The target is a transcriptional regulator from Paenibacillus, possibly a single domain of it.

Target sequence: MRLSQKSLEIACSILNYQNKRGMPPTVDEIRNFVGLRNRSTVYAHLKKLKEEGVVDWVSGESRTLNVLRSDFVVSEYARLLHEKRSDYIYK

Starting nanobody, numbered sequentially along the chain: DVQLVESGGGVVQPGGSLRLSCVASGYTDSISLIGWYRQAPGKEREKVAHILLGFSLSYADSAKGRFTISRDESKNTVYLQMNSLRPEDTAAYYCRAALFFDDDDYWGQGTLVTVSS

The predicted pose of the binder on its target:
């Protein structure tokens, strides 16, 4: 449960893509979707997510990314976005 | 970044209905959250409804049972159907989006809803 905001957003992007397209994204699709320049940055987040038991995949096979703790991922991301909204409230 | 344009506001009688539209353009594939907020005079801006990650819907208690958020993927448009409107629903209604890997919040310019007899 020691995930950075950016690692959490990588996991959320997998869920978003699956909902939209009905299949897991490739690493290149994640990179493009979240606006990163390098696949290595995406891999670093995926490795961290795997270490924390949040994501897994089949090595060497594309479109096998799986979010193992989707309820946790969704609820934590909702919480982070709520915190950003709280800052805005002081209009 | 994205641009958001709201429409559909107006003046209606209590008990009436309105449908608000929010058209998104720009990097719309990167949207992680899109939804509706409102601000009545003298009050803080508050959530009305949102769609998170394309599937998770959330409504404020004041909206449940009366308002429905929906989207049309082909038009990059998010709707707020507002039924059984009350004077306390009078507010400026704003579309909000959040994008992955972007610390900015994106807001439309707002559309005014007035519920009065």
């Amino acid at each position: 449960m020691r995930l950075s905001q950016k690692s959490l957003e990588i996991a959320c992007s997998i869920l978003n893509y699956q909902n939209k397209r009905g299949m897991p994204p490739t690493v290149d699709e994640i990179r493009n979707f979240v606006g990163l320049r390098n696949r290595s940055t995406v891999y670093a987040h995926l490795k961290k997510l795997k270490e924390e038991g949040v994501v897994d995949w089949v090595s060497g096979e594309s479109r096998t990314l799986n979010v193992l703790r989707s309820d946790f991922v969704v609820s934590e991301y909702a919480r982070l976005l709520h915190e950003k909204r709280s800052d805005y409230i002081y209009k | 970044d994205v641009q958001l344009v709201e429409s559909g506001g107006g003046v209606v009688q209590p008990g009436g209905s309105l449908r608000l539209s929010c058209v998104a353009s720009g990097y719309t594939d990167s949207i992680s959250l899109i939804g509706w907020y409102r601000q009545a005079p003298g009050k803080e801006r508050e959530k009305v409804a949102h769609i998170l990650l394309g599937f998770s819907l959330s409504y404020a208690d004041s909206a449940k049972g009366r308002f429905t958020i929906s989207r049309d993927e082909s038009k990059n448009t998010v709707y707020l159907q507002m039924n059984s409107l009350r004077p306390e629903d009078t507010a400026a209604y704003y579309c909000r989006a959040a994008l992955f890997f972007d610390d900015d919040d994106y807001w439309g310019q707002g559309t005014l809803v007035t519920v009065s007899s």

All structures here are computed rather than measured, so read every effect on binding as a prediction.

Round 1 changes the binder with L33W and F100H. L33 rests on target L81, while F100 in CDR3 nestles among target E9, C12, S13, N16, V34 and Y77. Does the pair leave predicted affinity intact?

Prediction: No, it drops sharply, and the starting design remains the baseline. No reliable pose emerges. Tryptophan may be too bulky, or histidine too polar, but the two cannot be separated.

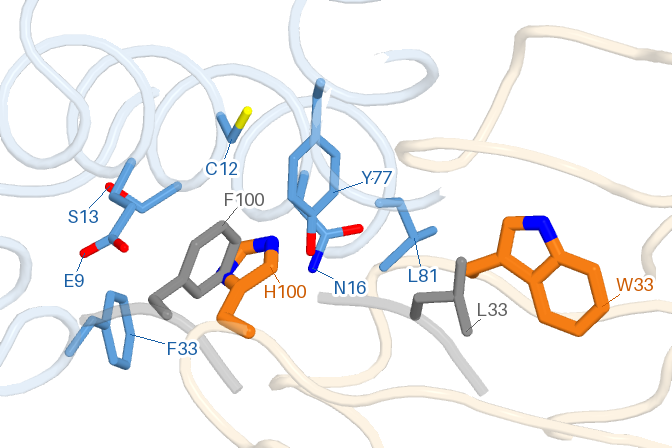
F100H and L33W near target C12, Y77 and L81, with old side chains gray, new ones orange and target residues blue. Throughout, dashed lines are the polar contacts of just the one model drawn; the discussion ignores those that don't recur across predictions.

Round 2 tries L52D and F101W. L52 in CDR2 lies against target Y77 and A78. F101 contacts target K6, E9, I10, V34 and L36, and its backbone hydrogen-bonds to E9. Would this variant be preferred over the baseline?

Prediction: No, the baseline binds far better, and the variant cannot be placed with confidence. A charge on a nonpolar patch or an oversized ring could be responsible.

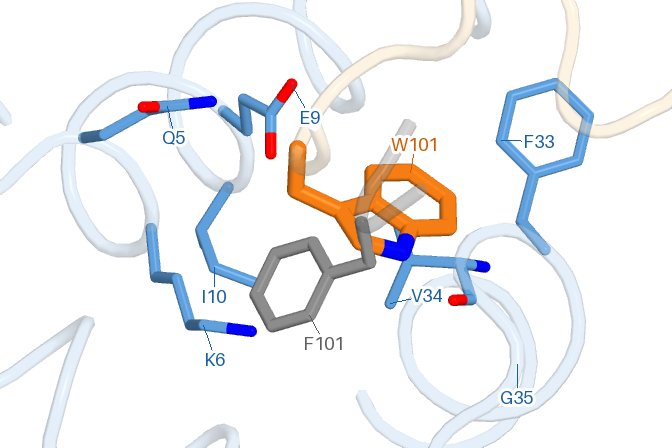
F101W, overlaid on the baseline pose, near target K6, E9, I10 and V34.

Round 3 combines S32M and L52W. S32 in CDR1 touches and hydrogen-bonds to target Y77, which L52 also contacts. Does the modelled complex tighten or loosen?

Prediction: It loosens greatly, leaving the pose uncertain. Methionine lacks serine's hydroxyl, and both larger side chains may crowd target Y77.

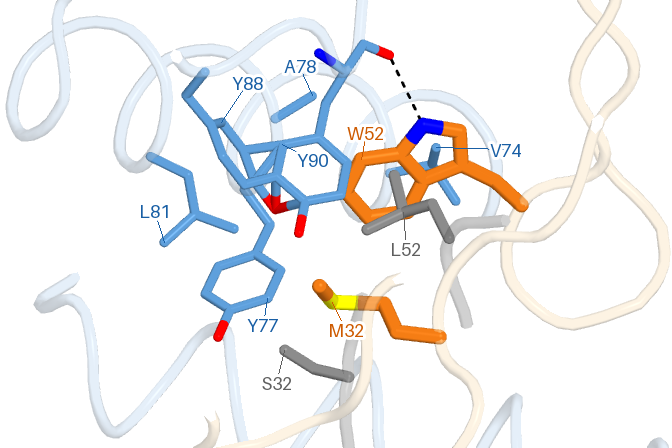
L52W and S32M near target V74, Y77, A78 and L81.

Round 4 makes G54H in CDR2, where glycine only grazes target N16 and N19. Is predicted affinity preserved?

Prediction: No, it drops. H54 hydrogen-bonds to target N16 and contacts N19 and K20, but binder D29 and S30 lose their hold on target F33. A side chain here may gain local contacts at CDR1's expense.

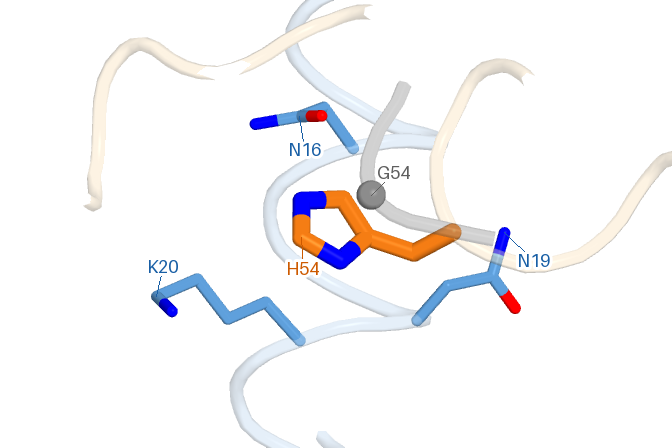
G54H beside target N16, N19 and K20.

Round 5 pairs L52I, at the contact with target Y77 and A78, with D105E, at a CDR3 position that has no lasting target contact. Would the target favor this variant?

Prediction: No, the baseline binds far better. Both changes are conservative, and without a trustworthy pose the contacts cannot explain so large a loss.

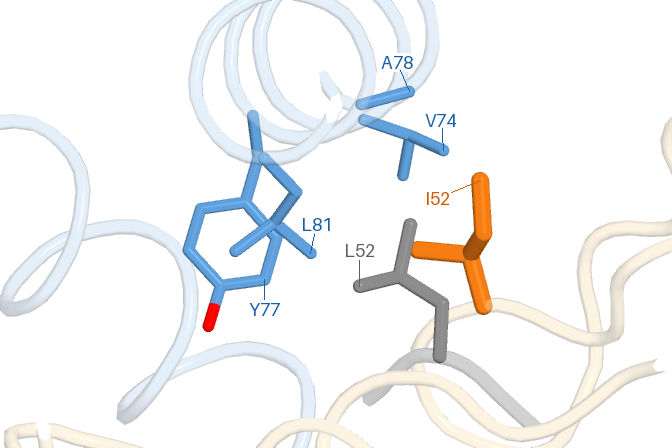
L52I near target Y77, A78 and L81.

Round 6 tests F100W alone, replacing the ring that lies between target C12, V34 and Y77. Does it tighten or loosen the computed complex?

Prediction: It loosens it greatly. W100 keeps target C12, S13, N16 and Y77 and reaches F33, but leaves E9 and V34. The binder shifts, breaking D29's salt bridge to target K20 and S30's hydrogen bond to target F33. Tryptophan is probably too large for this site.

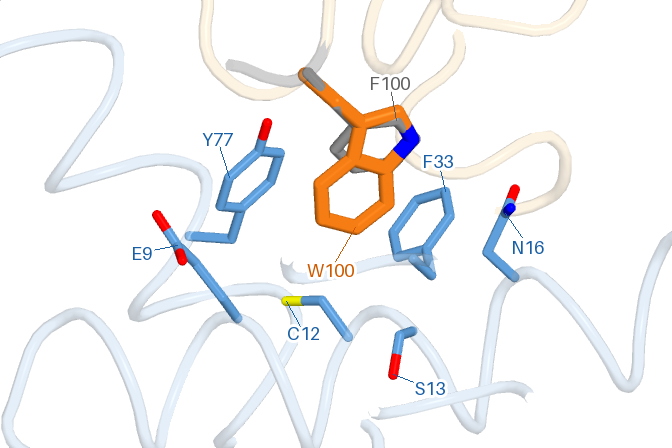
F100W near target C12, F33 and Y77, with the old binder overlaid on the new pose.

Round 7 changes CDR1 with D29N and I31R. D29 pairs with target K20 and touches F33; I31 just brushes target N16. Does predicted affinity hold?

Prediction: No, it falls steeply, with no dependable pose. Removing a negative charge while adding a long, positive side chain may unsettle the loop, though neither change is isolated.

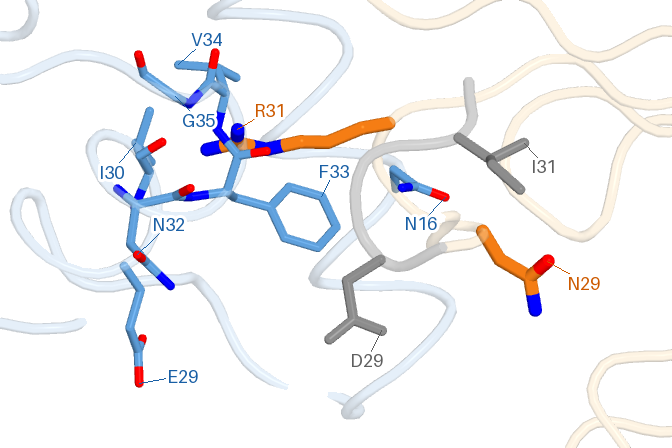
D29N and I31R, overlaid on the baseline pose, near target N16, F33 and V34.

Round 8 brings L53D and F55M to CDR2. L53 sits on target C12 and Y77, and F55 on target N19 and V74. Is this variant preferable to the baseline?

Prediction: No, the baseline binds far better, and the variant finds no convincing pose. Burying aspartate where leucine fitted is a plausible cost, as is losing the ring at 55.

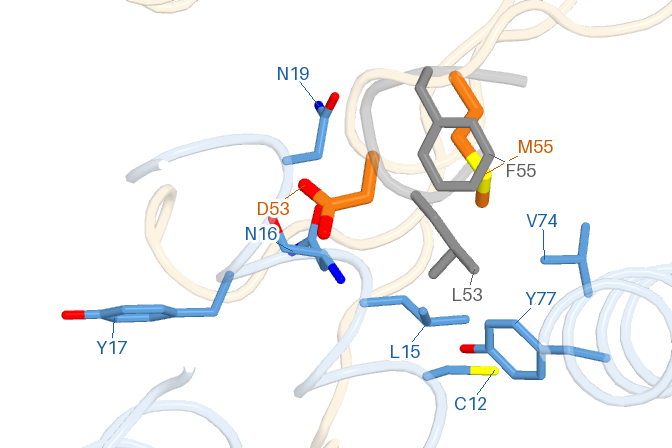
L53D and F55M, overlaid on the baseline pose, near target C12, N19, V74 and Y77.

Round 9 adds two hydroxyls through F55Y and F100Y. F55 touches target N19 and V74, while F100's neighbors include target C12, N16 and V34. Does the modelled complex become tighter or looser?

Prediction: Neither; it is about unchanged, and the baseline stays. Y100 hydrogen-bonds to target N16, but Y55 leaves target V74, and binder F101 trades target K6 and E9 for F33 and G35. Gains and losses may cancel.

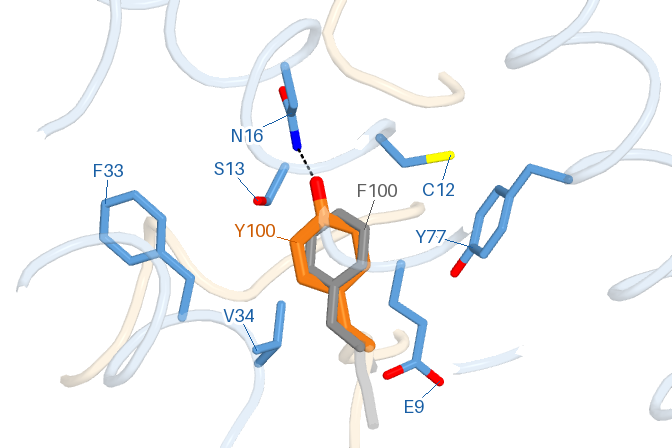
F100Y near target C12, N16, V34 and Y77.

Round 10 tries F55Y by itself, at the same contact with target N19 and V74. Does it leave predicted affinity as it was?

Prediction: No, affinity increases, making this the new baseline. Y55 keeps both contacts. Binder I31 gains a backbone hydrogen bond to target K20, while D29 loses its salt bridge there. The contacts do not clearly explain the gain, but the comparison suggests that F100Y offset it in round 9.

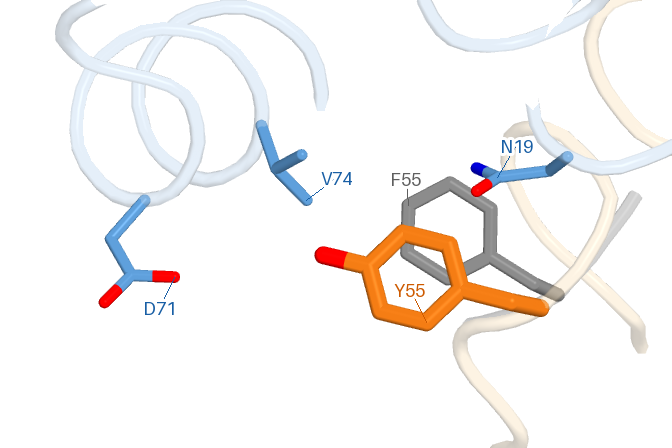
F55Y near target N19, D71 and V74.

Round 11 combines D29A and F100L. D29 now pairs with target R21, touches Y17 and F33, and hydrogen-bonds to N16 through its backbone. F100 contacts target C12, S13, N16 and Y77. Would this variant engage the target better?

Prediction: No, the baseline binds far better. A29 scarcely reaches the target, L100 gives up target N16, and binder S30 lets go of target F33. CDR1's weakened hold may matter, although either change could contribute.

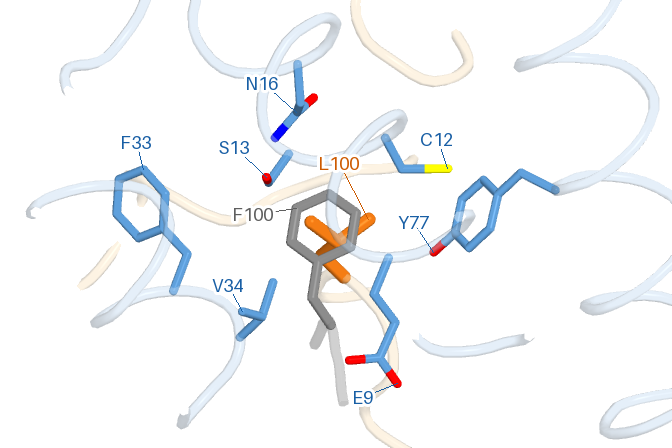
F100L near target C12, S13, N16 and Y77.

Round 12 makes S30D and G54A. S30 touches target F33 and hydrogen-bonds to its backbone; G54 skims target N16, N19 and K20. Does the computed complex tighten or loosen?

Prediction: It loosens. A54 gains a backbone hydrogen bond to target N16, but D30 largely leaves target F33, and binder D29 loses it too. Aspartate cannot donate serine's side-chain hydrogen bond, and filling position 54 may again disturb CDR1.

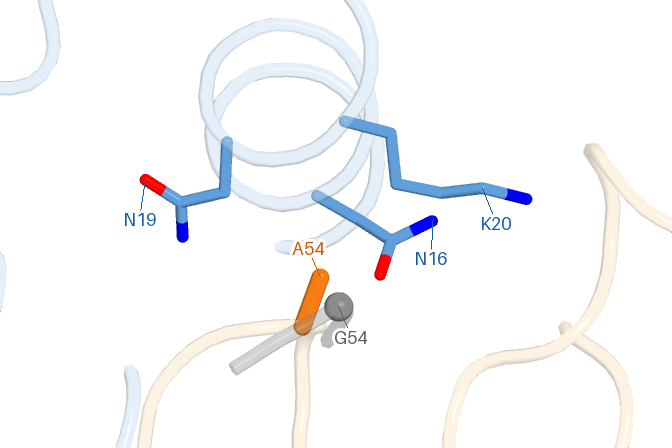
G54A beside target N16, N19 and K20.

Round 13 introduces S56L and A98V. S56 in CDR2 has no stable target contact, and A98 in CDR3 only brushes target R85. Does predicted affinity stay the same?

Prediction: No, it rises, and both changes enter the baseline. L56 settles against target V74 and Y88, while V98 grazes target Y77 and L81. The pose shifts, sacrificing some contacts, but binder K47 gains a salt bridge to target E83 and binder H50 a hydrogen bond to target Y88. The interface's extension toward the target's C-terminal tail likely helps, though neither change earns the credit alone.

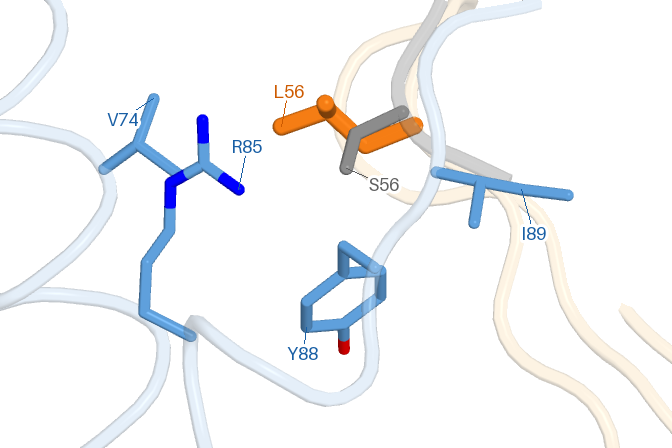
S56L near target V74, Y88 and I89.

Round 14 tests S30I and F101I. S30 bonds to the backbone of target F33, and F101 lies among target K6, E9, I10, V34 and L36. Would the variant be preferred?

Prediction: No, the baseline binds far better, and the variant's pose is unresolved. Isoleucine offers neither serine's hydroxyl nor phenylalanine's flat face, and either loss could count.

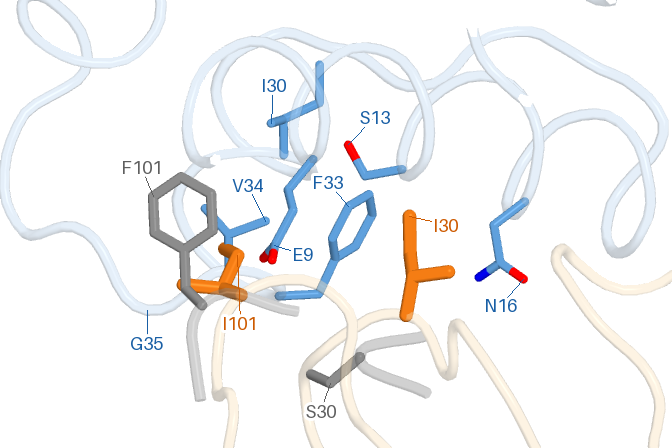
F101I and S30I, overlaid on the baseline pose, near target E9, F33 and V34.

Round 15 tries Y55I and L56Q. Y55 now contacts target N19 and Y90 and shares a backbone hydrogen bond with K91; L56 lies on target V74 and Y88. Is the modelled complex tightened or loosened?

Prediction: It is loosened. I55 retains only target N19, and Q56 makes little contact. The pose shifts, and binder K47 and H50 lose target E83 and Y88. Aromatic and nonpolar packing here probably helps secure the tail.

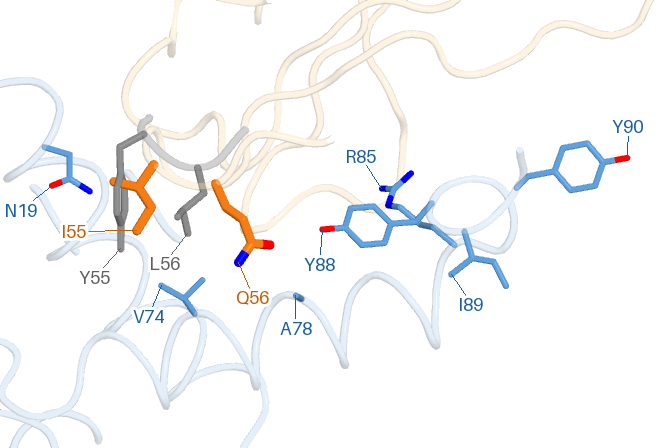
Y55I and L56Q near target N19, V74, Y88 and Y90.

Round 16 makes D29L alone, replacing the residue that pairs with target R21 and contacts N16, Y17 and F33. Is predicted affinity intact?

Prediction: Yes, it is about the same, and the baseline is kept. L29 retains only target F33, while binder E73 gains a salt bridge to target K20. The negative charge at 29 appears dispensable.

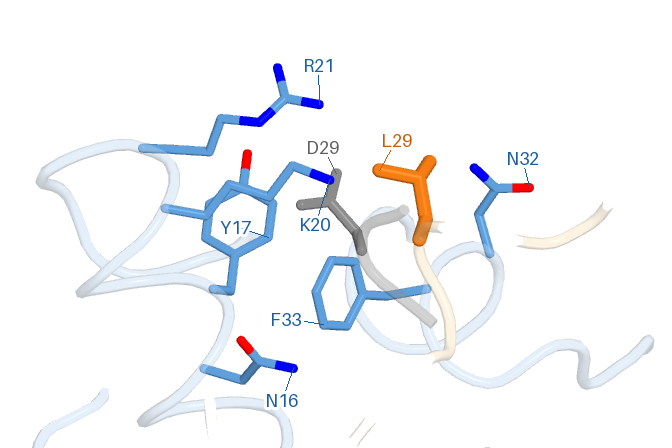
D29L near target N16, Y17, R21 and F33.

Round 17 combines D29K and F100L. D29 still pairs with target R21, and F100 touches target C12, S13, N16 and V34. Would this variant be chosen over the baseline?

Prediction: Yes, it binds better and becomes the baseline. K29 lies against target V34, L100 contacts target E9, C12, S13 and V34, and binder S30 now bonds to target F33 backbone to backbone. F100L also appeared in round 11, so its value may depend on its partner at 29 or on the pose adopted in round 13.

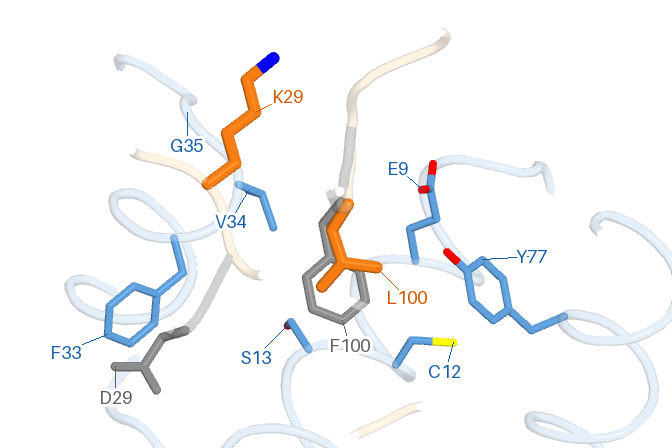
F100L and D29K near target E9, C12, S13 and V34.

Round 18 tests S32Y, replacing the serine that hydrogen-bonds to target Y77. Does it tighten or loosen the computed complex?

Prediction: It loosens it greatly. Y32 reaches target C12, V74, Y77, A78 and L81, but the binder shifts, and its K29, S30 and I31 lose their links to target V34, F33 and N16. The large ring seems to win contacts by displacing CDR1.

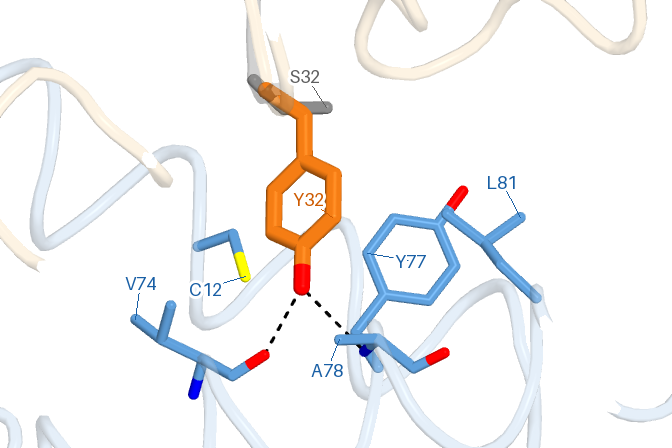
S32Y near target V74, Y77, A78 and L81, with the old binder overlaid on the new pose.

The best design is the round 17 baseline, carrying D29K, F55Y, S56L, A98V and F100L. It has a confidently modelled interface and is predicted to bind far better than the start.

Final sequence: DVQLVESGGGVVQPGGSLRLSCVASGYTKSISLIGWYRQAPGKEREKVAHILLGYLLSYADSAKGRFTISRDESKNTVYLQMNSLRPEDTAAYYCRAVLLFDDDDYWGQGTLVTVSS

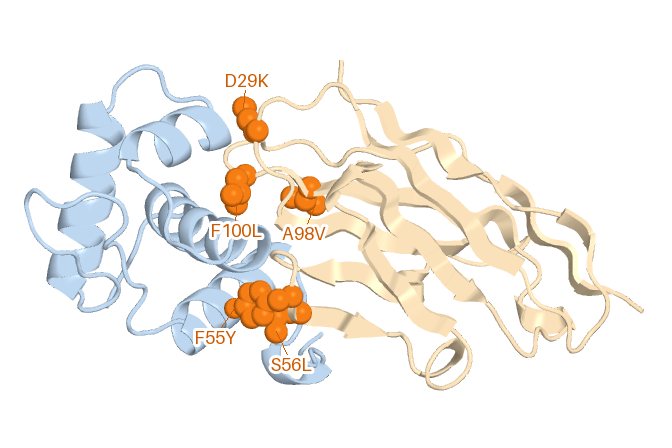
The whole final complex, with the target pale blue, the binder pale orange and side chains that differ from the start as orange spheres.

For this target, the predictions favor nonpolar CDR3 residues against the surface formed by target E9, I10, C12, S13 and V34: leucine or phenylalanine at binder 100, depending on context, and phenylalanine at 101. In CDR2 they favor leucines at 52, 53 and 56 and tyrosine at 55, covering target C12, V74, Y77, Y88 and Y90. Binder K47, H50 and the backbone of L57 add polar links to target E83, Y88 and I89, while binder V98 meets target L81. CDR1 does best with small serines at 30 and 32, holding target F33 and Y77, and position 29 accepts leucine or, alongside L100, lysine.

The predictions disfavor tryptophan at binder 100, bulk at 32 and replacing the glycine at 54. Changes at 52, 53 and 101 also fare poorly, although they appear only in pairs. Above all, new contacts are not expected to help when they pull CDR1 away from target F33.